# Fitting a minibinder to MutT

The surface this binder covers is a helix lined with charged residues and tyrosines, a neighboring strand edge, and a loop rich in proline and other nonpolar side chains. It belongs to the DNA mismatch repair protein MutT from Thalassospira.

Target sequence: MAGPIFGTPRMGQSYNVQDCVYAVIKRENGDVAVARTPKGIVLLGGGVEDGESERDALYREAYEESGYRAHILSRLGFASQYVNNAAKDRFRLKRATFFLCELTEKIGPPVDQDHELLWLPYKEAHESLIRPFHRWALEFVR

Starting minibinder, 81 residues: SIDELGKEFVEKIMKAKPEELGKVFKEFIKEIEKYGKEKKRKYVRAFIRHLIKVDVEEYNELKKKNPEKFDEFFEYLRKVL

Predicted structure:
């Protein structure tokens, strides 16, 4: 079933579809896991590689960005977002599945240097996320 | 395939004696350095996809026995990604 679509496509612009997975992670004290990136605060996650399952992609992205193994608890939903990056001539329709997850064992240092794991209170996380469809997904664990 | 090489490399690491790790890491680097950046990234991602499935205690014990070589290898991975 198609979910909500966020963002506004530019008239006449071609968009590349990117299938993505993202993790919504809330620990017992109510803090939410996010990543600080050069572009701002985002959920852990990213693109699904060719031939890669959504589960494998989510677990790989969690490690790359945080250094932790992850565990999927349930599927939260699906949403899409147009992302315009005119500076890099990059126009994507991100089609994302969102999962409720937990981080489990630390496996090692993260390898994606553009991402820094942060734990933020729910309200701060919601206000800081730069992507509308990430904020939408986080609302499932309000 | 790229995925199979990633799996094989993780298996090699987990079976290696601590003194062999430098050679194992160098062989992987040599293999993927033949390729452009995007394909090198795919090899690194395939490695990670299989690395996260290992026994964590066993892996941590191996890292303790040659932490310098692991640190050097992961610094290379960070440069590729």
């Amino acid at each position: 079933m198609a979910g909500p679509i966020f963002g506004t496509p530019r008239m006449g612009q071609s968009y590349n579809v990117q299938d993505c997975v993202y993790a919504v992670i809330k620990r017992e004290n109510g803090d939410v896991a996010v990543a600080r990136t050069p572009k701002g605060i985002v959920l852990l996650g990213g693109g699904v590689e060719d031939g890669e399952s959504e589960r494998d992609a989510l677990y790989r992205e969690a490690y790359e960005e945080s250094g932790y193994r992850a565990h999927i608890l349930s599927r939260l939903g699906f949403a899409s977002q147009y992302v315009n990056n005119a500076a890099k001539d990059r126009f994507r329709l991100k089609r994302a599945t969102f999962f409720l997850c937990e981080l489990t064992e630390k496996i090692g240092p993260p390898v994606d240097q553009d991402h820094e794991l942060l734990w933020l209170p729910y309200k701060e996380a919601h206000e800081s996320l730069i992507r509308p469809f990430h904020r939408w997904a986080l609302e499932f664990v309000r | 395939s790229i995925d199979e090489l990633g799996k094989e490399f993780v298996e090699k690491i987990m079976k290696a004696k601590p003194e062999e790790l430098g050679k194992v890491f160098k062989e992987f680097i040599k293999e993927i350095e033949k390729y452009g950046k995007e394909k090198k990234r795919k090899y690194v991602r395939a490695f990670i996809r299989h690395l996260i499935k290992v026994d964590v205690e066993e892996y941590n014990e191996l890292k303790k026995k040659n932490p310098e070589k692991f640190d050097e290898f992961f610094e290379y991975l960070r440069k590729v990604l």

Every statement about binding here derives from a predicted interface, so structures and outcomes alike are computed, not measured. Each mutant is built on the template, meaning the best design so far. Residues belong to the binder unless marked as the target's.

## The nonpolar center

Problem: Ile52 rests against target Tyr59, Tyr63 and Ile107, while Lys17 has no lasting contact. What follows from Lys17 to Glu and Ile52 to Ala?

Solution: Predicted affinity decreases sharply, and no reliable bound arrangement emerges. Alanine probably leaves a hollow among those target side chains, though Glu17 may contribute.

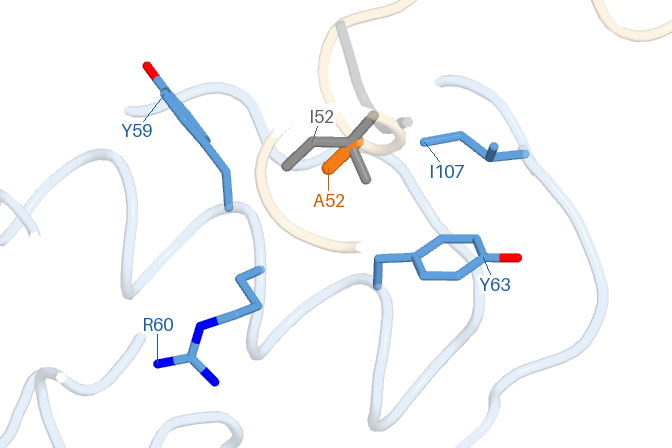
Ile52 to Ala, with the old side chain gray, the new one orange, and target Tyr59, Arg60, Tyr63 and Ile107 blue. Each close-up shows one of several predicted models, with close polar atoms joined by dashes; the text counts only contacts that most of the models share.

Problem: Tyr59 touches target Ile107, Phe74 meets target Tyr63 and Val111, and Arg78 lies along the target loop, hydrogen bonding to its Pro110 backbone. How do Tyr59 to Val, Phe74 to Tyr and Arg78 to Glu fare?

Solution: The mutant comes out far behind in the prediction, its placement uncertain. Glutamate cannot donate arginine's hydrogen bond, which is one possible cause.

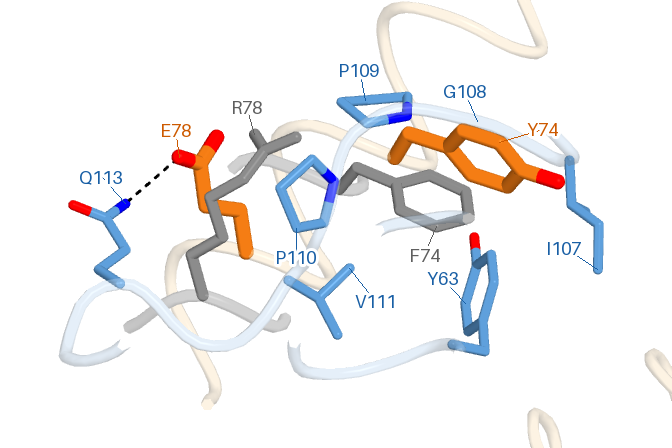
Arg78 to Glu and Phe74 to Tyr, near target Tyr63, Pro109, Pro110 and Val111.

Problem: Ile52 and Phe74 both lean on target Tyr63. What about Ile52 to Glu with Phe74 to Ile?

Solution: Computed binding goes down steeply, leaving no trustworthy pose. Burying a charge is likely costly, and losing the aromatic ring may add to that.

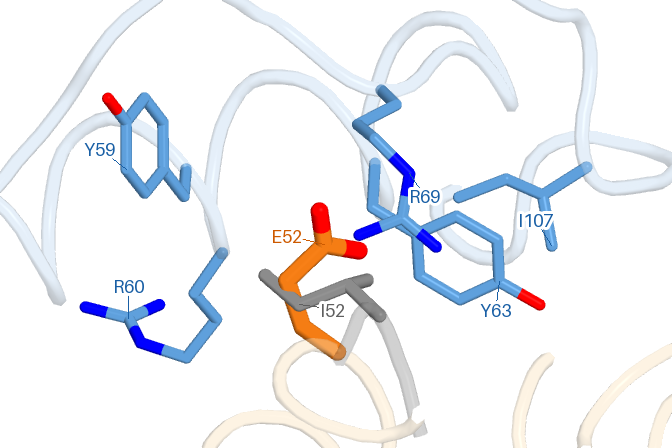
Ile52 to Glu among target Tyr59, Tyr63, Arg69 and Ile107.

## Around the rim

Problem: Val56 contacts target Glu105, Tyr59 target Ile107, and Leu81 target Glu64 and Val111. What do Val56 to Pro, Tyr59 to Phe and Leu81 to Gln do?

Solution: The modelled interface deteriorates badly. Pro56 adds target Arg69 and Phe59 keeps its partner, but Gln81 loses target Glu64. Elsewhere, the salt bridge from Lys42 to target Glu49 disappears. Proline may disturb its helix, and glutamine may cover the target less well.

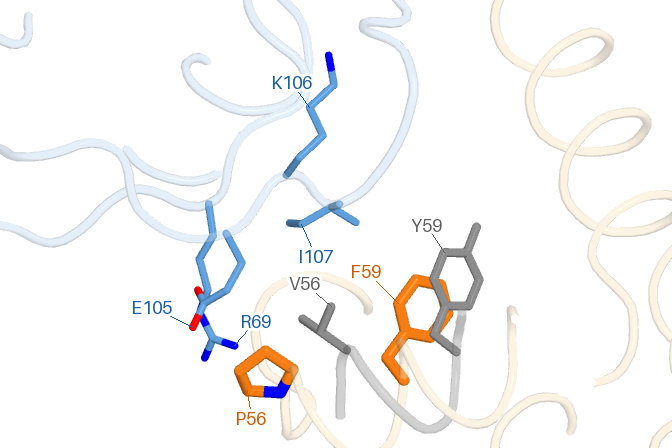
Val56 to Pro and Tyr59 to Phe, beside target Arg69, Glu105 and Ile107.

Problem: Arg45 forms a salt bridge with target Glu49, Leu77 has no stable partner, and Leu81 meets target Glu64 and Val111. Where do Arg45 to Lys, Leu77 to Lys and Leu81 to Met lead?

Solution: The set is predicted to destabilize the complex greatly. With no dependable pose, the cause is unclear, although a charge at 77 could upset the binder's own packing.

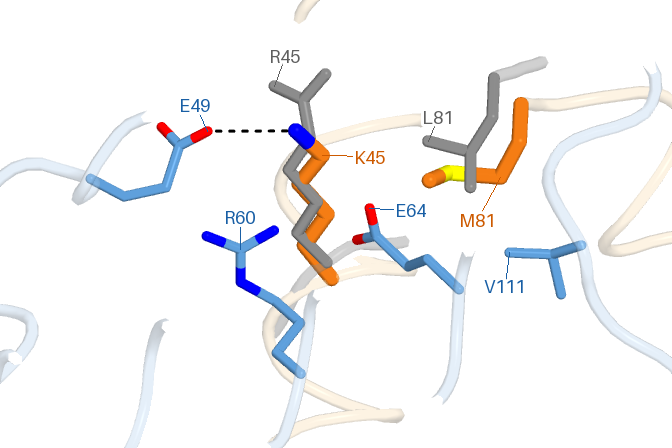
Arg45 to Lys and Leu81 to Met, with target Glu49, Arg60, Glu64 and Val111.

Problem: Ile48 sits on target Arg60, Tyr63 and Glu64, and Arg78 follows the target loop. What comes of Ile48 to Leu and Arg78 to Ile?

Solution: Predicted affinity decreases markedly, and the binder finds no clear position. Isoleucine lacks arginine's reach and hydrogen bonding, which plausibly matters at the loop.

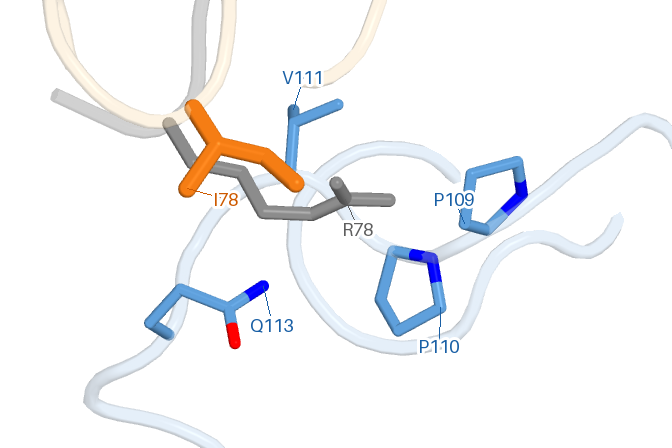
Arg78 to Ile beside target Pro109, Pro110, Val111 and Gln113.

Problem: Val56 touches target Glu105, whereas Leu51 and Glu75 make no persistent contact. How does a mutant with Leu51 to Phe, Val56 to Lys and Glu75 to Asp compare?

Solution: It falls far behind in the prediction. Phe51 only grazes target Tyr63, and Lys56 skims target Arg69 and Glu105. Lys53 loses its salt bridge to target Asp56, and Lys63 its hydrogen bond to target Ile107, suggesting that the binder shifts.

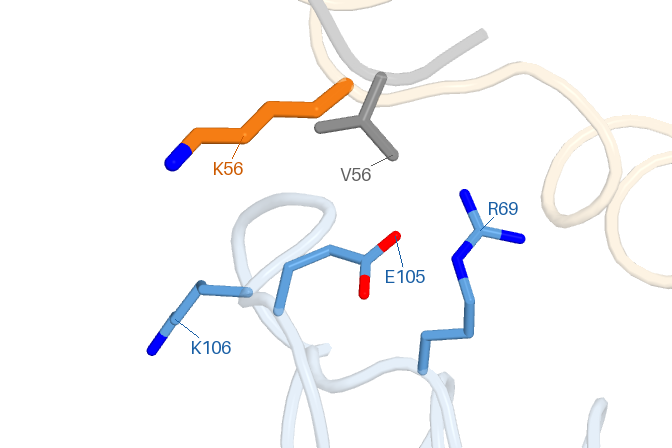
Val56 to Lys near target Arg69, Glu105 and Lys106.

## Between target Tyr63 and Ile107

Problem: Leu51 has no regular partner on the target, and Asn60 just brushes target Ile107. What happens with Leu51 to Tyr and Asn60 to Asp?

Solution: The modelled interface improves, and this mutant becomes the template. Tyr51 lies against target Tyr63 and hydrogen bonds to the backbone of target Ile107, as Lys63 formerly did. Phe70 and Phe74 gain target Pro109, while Asp60 makes no lasting contact. The hydroxyl, which phenylalanine lacks, probably anchors the new ring.

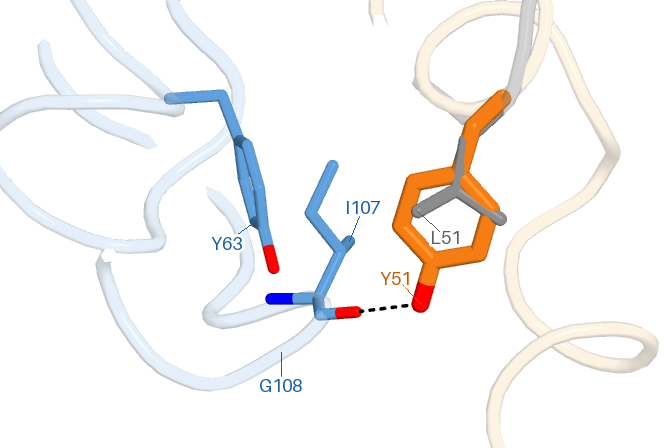
Leu51 to Tyr with target Tyr63, Ile107 and Gly108.

Problem: Arg41 has no consistent contact, Ile52 meets target Tyr59, Tyr63 and Ile107, and Leu81 touches target Glu64 and Val111. What is the effect of Arg41 to Lys, Ile52 to Val and Leu81 to Phe?

Solution: Computed binding goes up, and all three substitutions enter the template. Val52 keeps those neighbors, though its backbone hydrogen bond to target Arg69 lapses. Phe81 additionally reaches target Asp112, and Ile48 gains target Val111. Broader coverage of the loop may explain the gain.

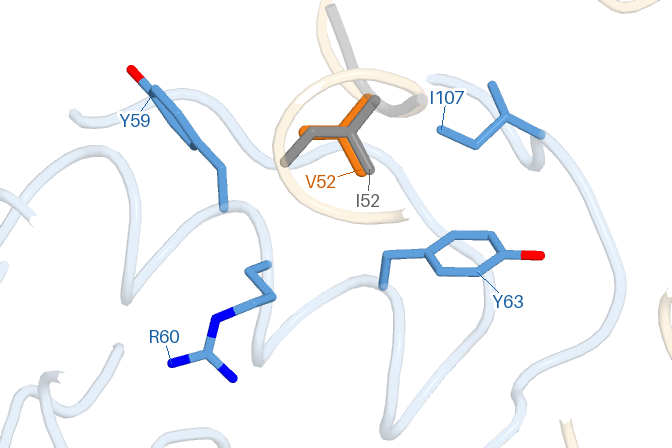
Ile52 to Val among target Tyr59, Arg60, Tyr63 and Ile107.

Problem: Tyr51 and Val52 share target Tyr63 and Ile107, and Phe81 covers target Glu64, Val111 and Asp112. How do Tyr51 to Ile, Val52 to Met and Phe81 to His perform?

Solution: Predicted affinity decreases by a wide margin. His81 hydrogen bonds to target Glu64, but Ile51 merely brushes target Arg69 and Met52 loses target Tyr59. Poorer central packing seems to outweigh the added bonding.

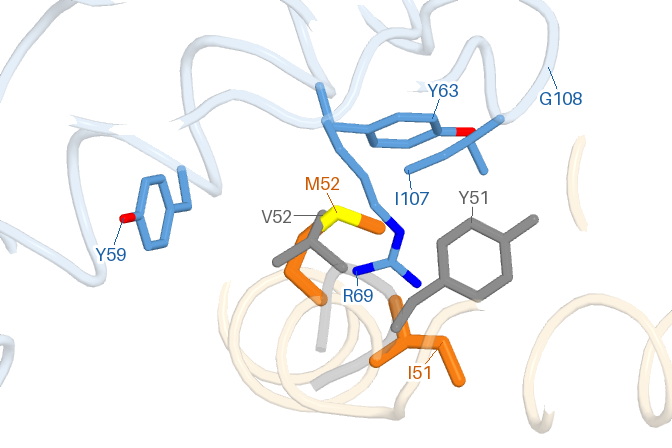
Val52 to Met and Tyr51 to Ile, with target Tyr59, Tyr63, Arg69 and Ile107.

## Along the target helix

Problem: Arg49 pairs with target Glu52 and touches target Asp56, while Phe70 rests on target Pro109. What results from Arg49 to Glu and Phe70 to Ile?

Solution: The modelled interface deteriorates severely. Glu49 now faces the same acidic residues with a negative charge, so repulsion is a likely cause. Ile70 also loses touch with the loop.

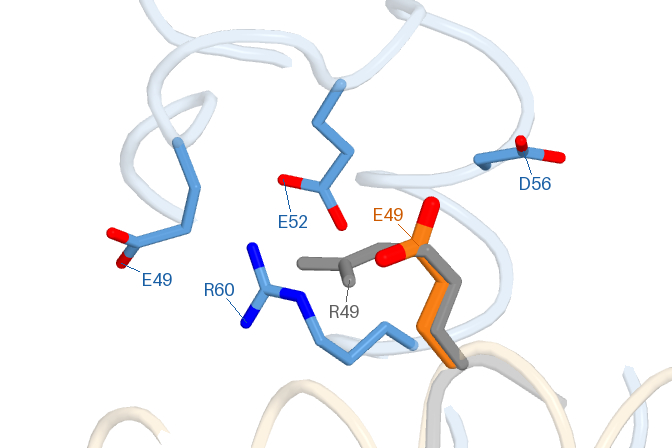
Arg49 to Glu facing target Glu49, Glu52, Asp56 and Arg60.

Problem: Ile48 contacts target Arg60, Tyr63, Glu64 and Val111, Tyr59 now hydrogen bonds to target Arg69, and Phe70 meets target Pro109. What about Ile48 to Ala, Tyr59 to Phe and Phe70 to Val?

Solution: Computed binding is about level, so the template stays. Ala48 retains target Arg60 and Tyr63, Phe59 lacks the hydrogen bond, and Val70 leaves the loop. The lost contacts may be dispensable, or offset by Leu77 reaching target Val111.

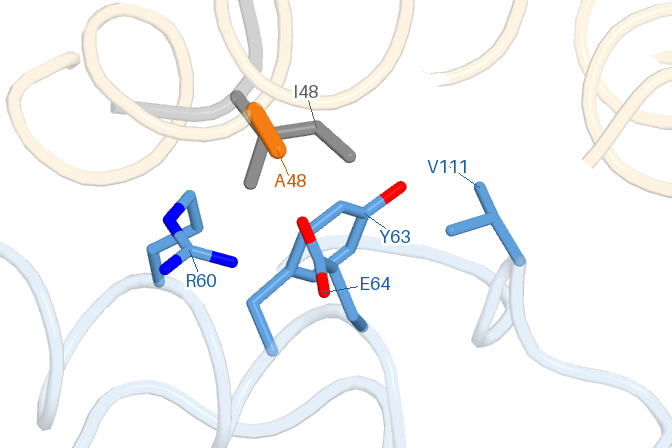
Ile48 to Ala against target Arg60, Tyr63, Glu64 and Val111.

Problem: Val44 has no firm contact, Tyr59 meets target Arg69 and Ile107, and Phe81 spans target Glu64, Val111 and Asp112. Where do Val44 to Leu, Tyr59 to Phe and Phe81 to Gln land?

Solution: This mutant comes out behind in the prediction. Leu44 finds no partner, Phe59 keeps only target Ile107, and Gln81 only target Val111. Since Phe59 also appears in the preceding neutral mutant, losing the ring at 81 is the likelier cause.

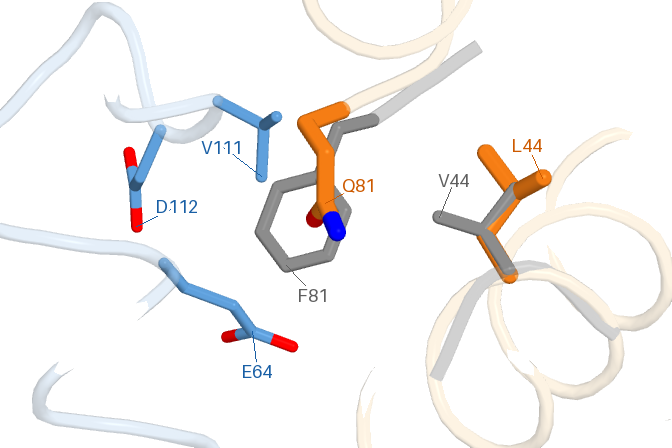
Phe81 to Gln and Val44 to Leu, with target Glu64, Val111 and Asp112.

## The target loop and its neighbors

Problem: Tyr59 lies against target Arg69 and Ile107, and Asp60 has no sustained contact. What do Tyr59 to Leu and Asp60 to Leu bring?

Solution: Predicted affinity increases, and both join the template. Leu59 holds target Ile107, Leu60 lightly touches target Lys106, and the backbone hydrogen bond between position 52 and target Arg69 returns. Leucine at 59 may let the backbone settle closer, but neither substitution is tested alone.

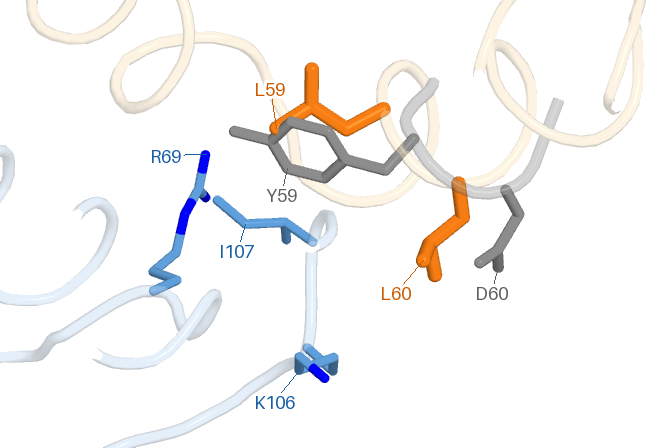
Tyr59 to Leu and Asp60 to Leu, beside target Arg69, Lys106 and Ile107.

Problem: Val52 nestles among target Tyr59, Tyr63 and Ile107, and Phe74 bridges target Tyr63 and Pro109. How does the complex respond to Val52 to Pro and Phe74 to Tyr?

Solution: The pair is predicted to destabilize it strongly, with no convincing pose. Proline could distort the helix, and the added hydroxyl may not fit.

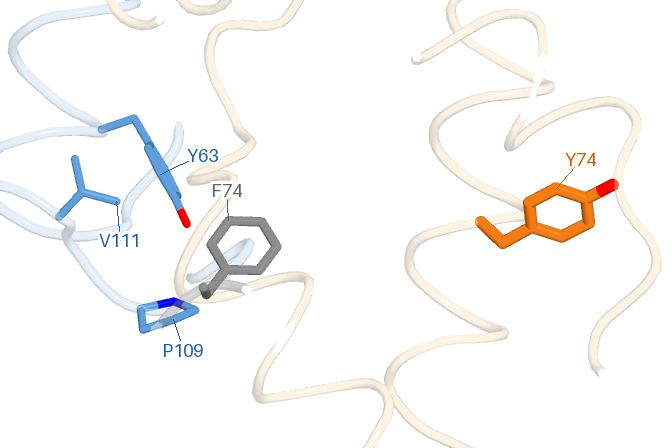
Phe74 to Tyr, overlaid on the template's pose, with target Tyr63, Pro109 and Val111.

Problem: Ile48 touches target Arg60, Tyr63, Glu64 and Val111, while Arg78 hydrogen bonds with target Pro110 and Gln113. What follows from Ile48 to Asp and Arg78 to His?

Solution: Computed binding goes far down, and the binder cannot be placed reliably. Aspartate would probably be partly buried near target Glu64, and histidine may be too short for the loop.

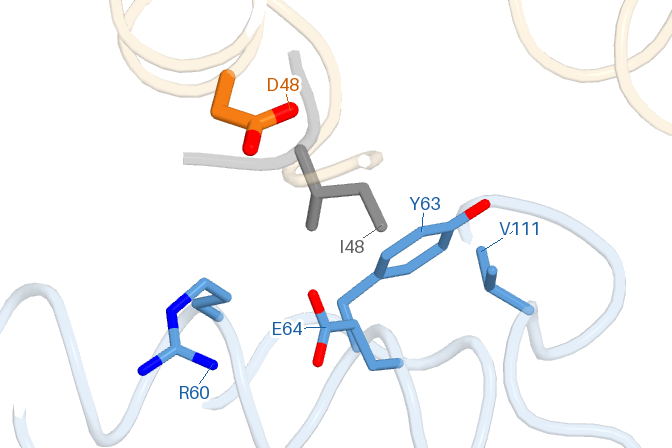
Ile48 to Asp near target Arg60, Tyr63, Glu64 and Val111.

## The whole interface

The best design carries Arg41 to Lys, Leu51 to Tyr, Ile52 to Val, Tyr59 to Leu, Asn60 to Leu (by way of Asp) and Leu81 to Phe. It comes out far ahead of the start in the prediction, with a confidently modelled interface.

Final sequence: SIDELGKEFVEKIMKAKPEELGKVFKEFIKEIEKYGKEKKKKYVRAFIRHYVKVDVEELLELKKKNPEKFDEFFEYLRKVF

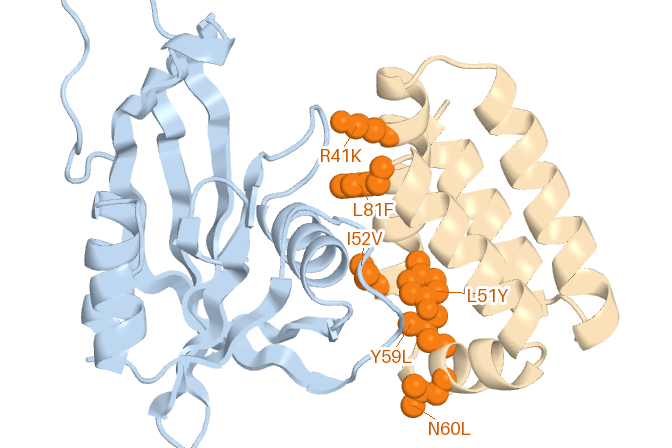
The final complex, with the target pale blue, the binder pale orange, and side chains that differ from the start as orange spheres.

The predictions favor a nonpolar center around target Tyr63 and Ile107: tyrosine at 51 to pack and hydrogen bond, a compact branched residue at 52, and leucine at 59. Along the target loop, they favor phenylalanine at 74 and 81 and arginine at 78. Positive side chains at 45, 49 and 53 complement target Glu49, Glu52 and Asp56, while 48 and 70 appear to tolerate smaller nonpolar residues.

Because substitutions always come in groups, individual roles remain inferences. Still, the predictions argue against acids at 48, 49, 52 or 78, proline at 52 or 56, glutamine at 81, and replacing Phe74 or Arg78.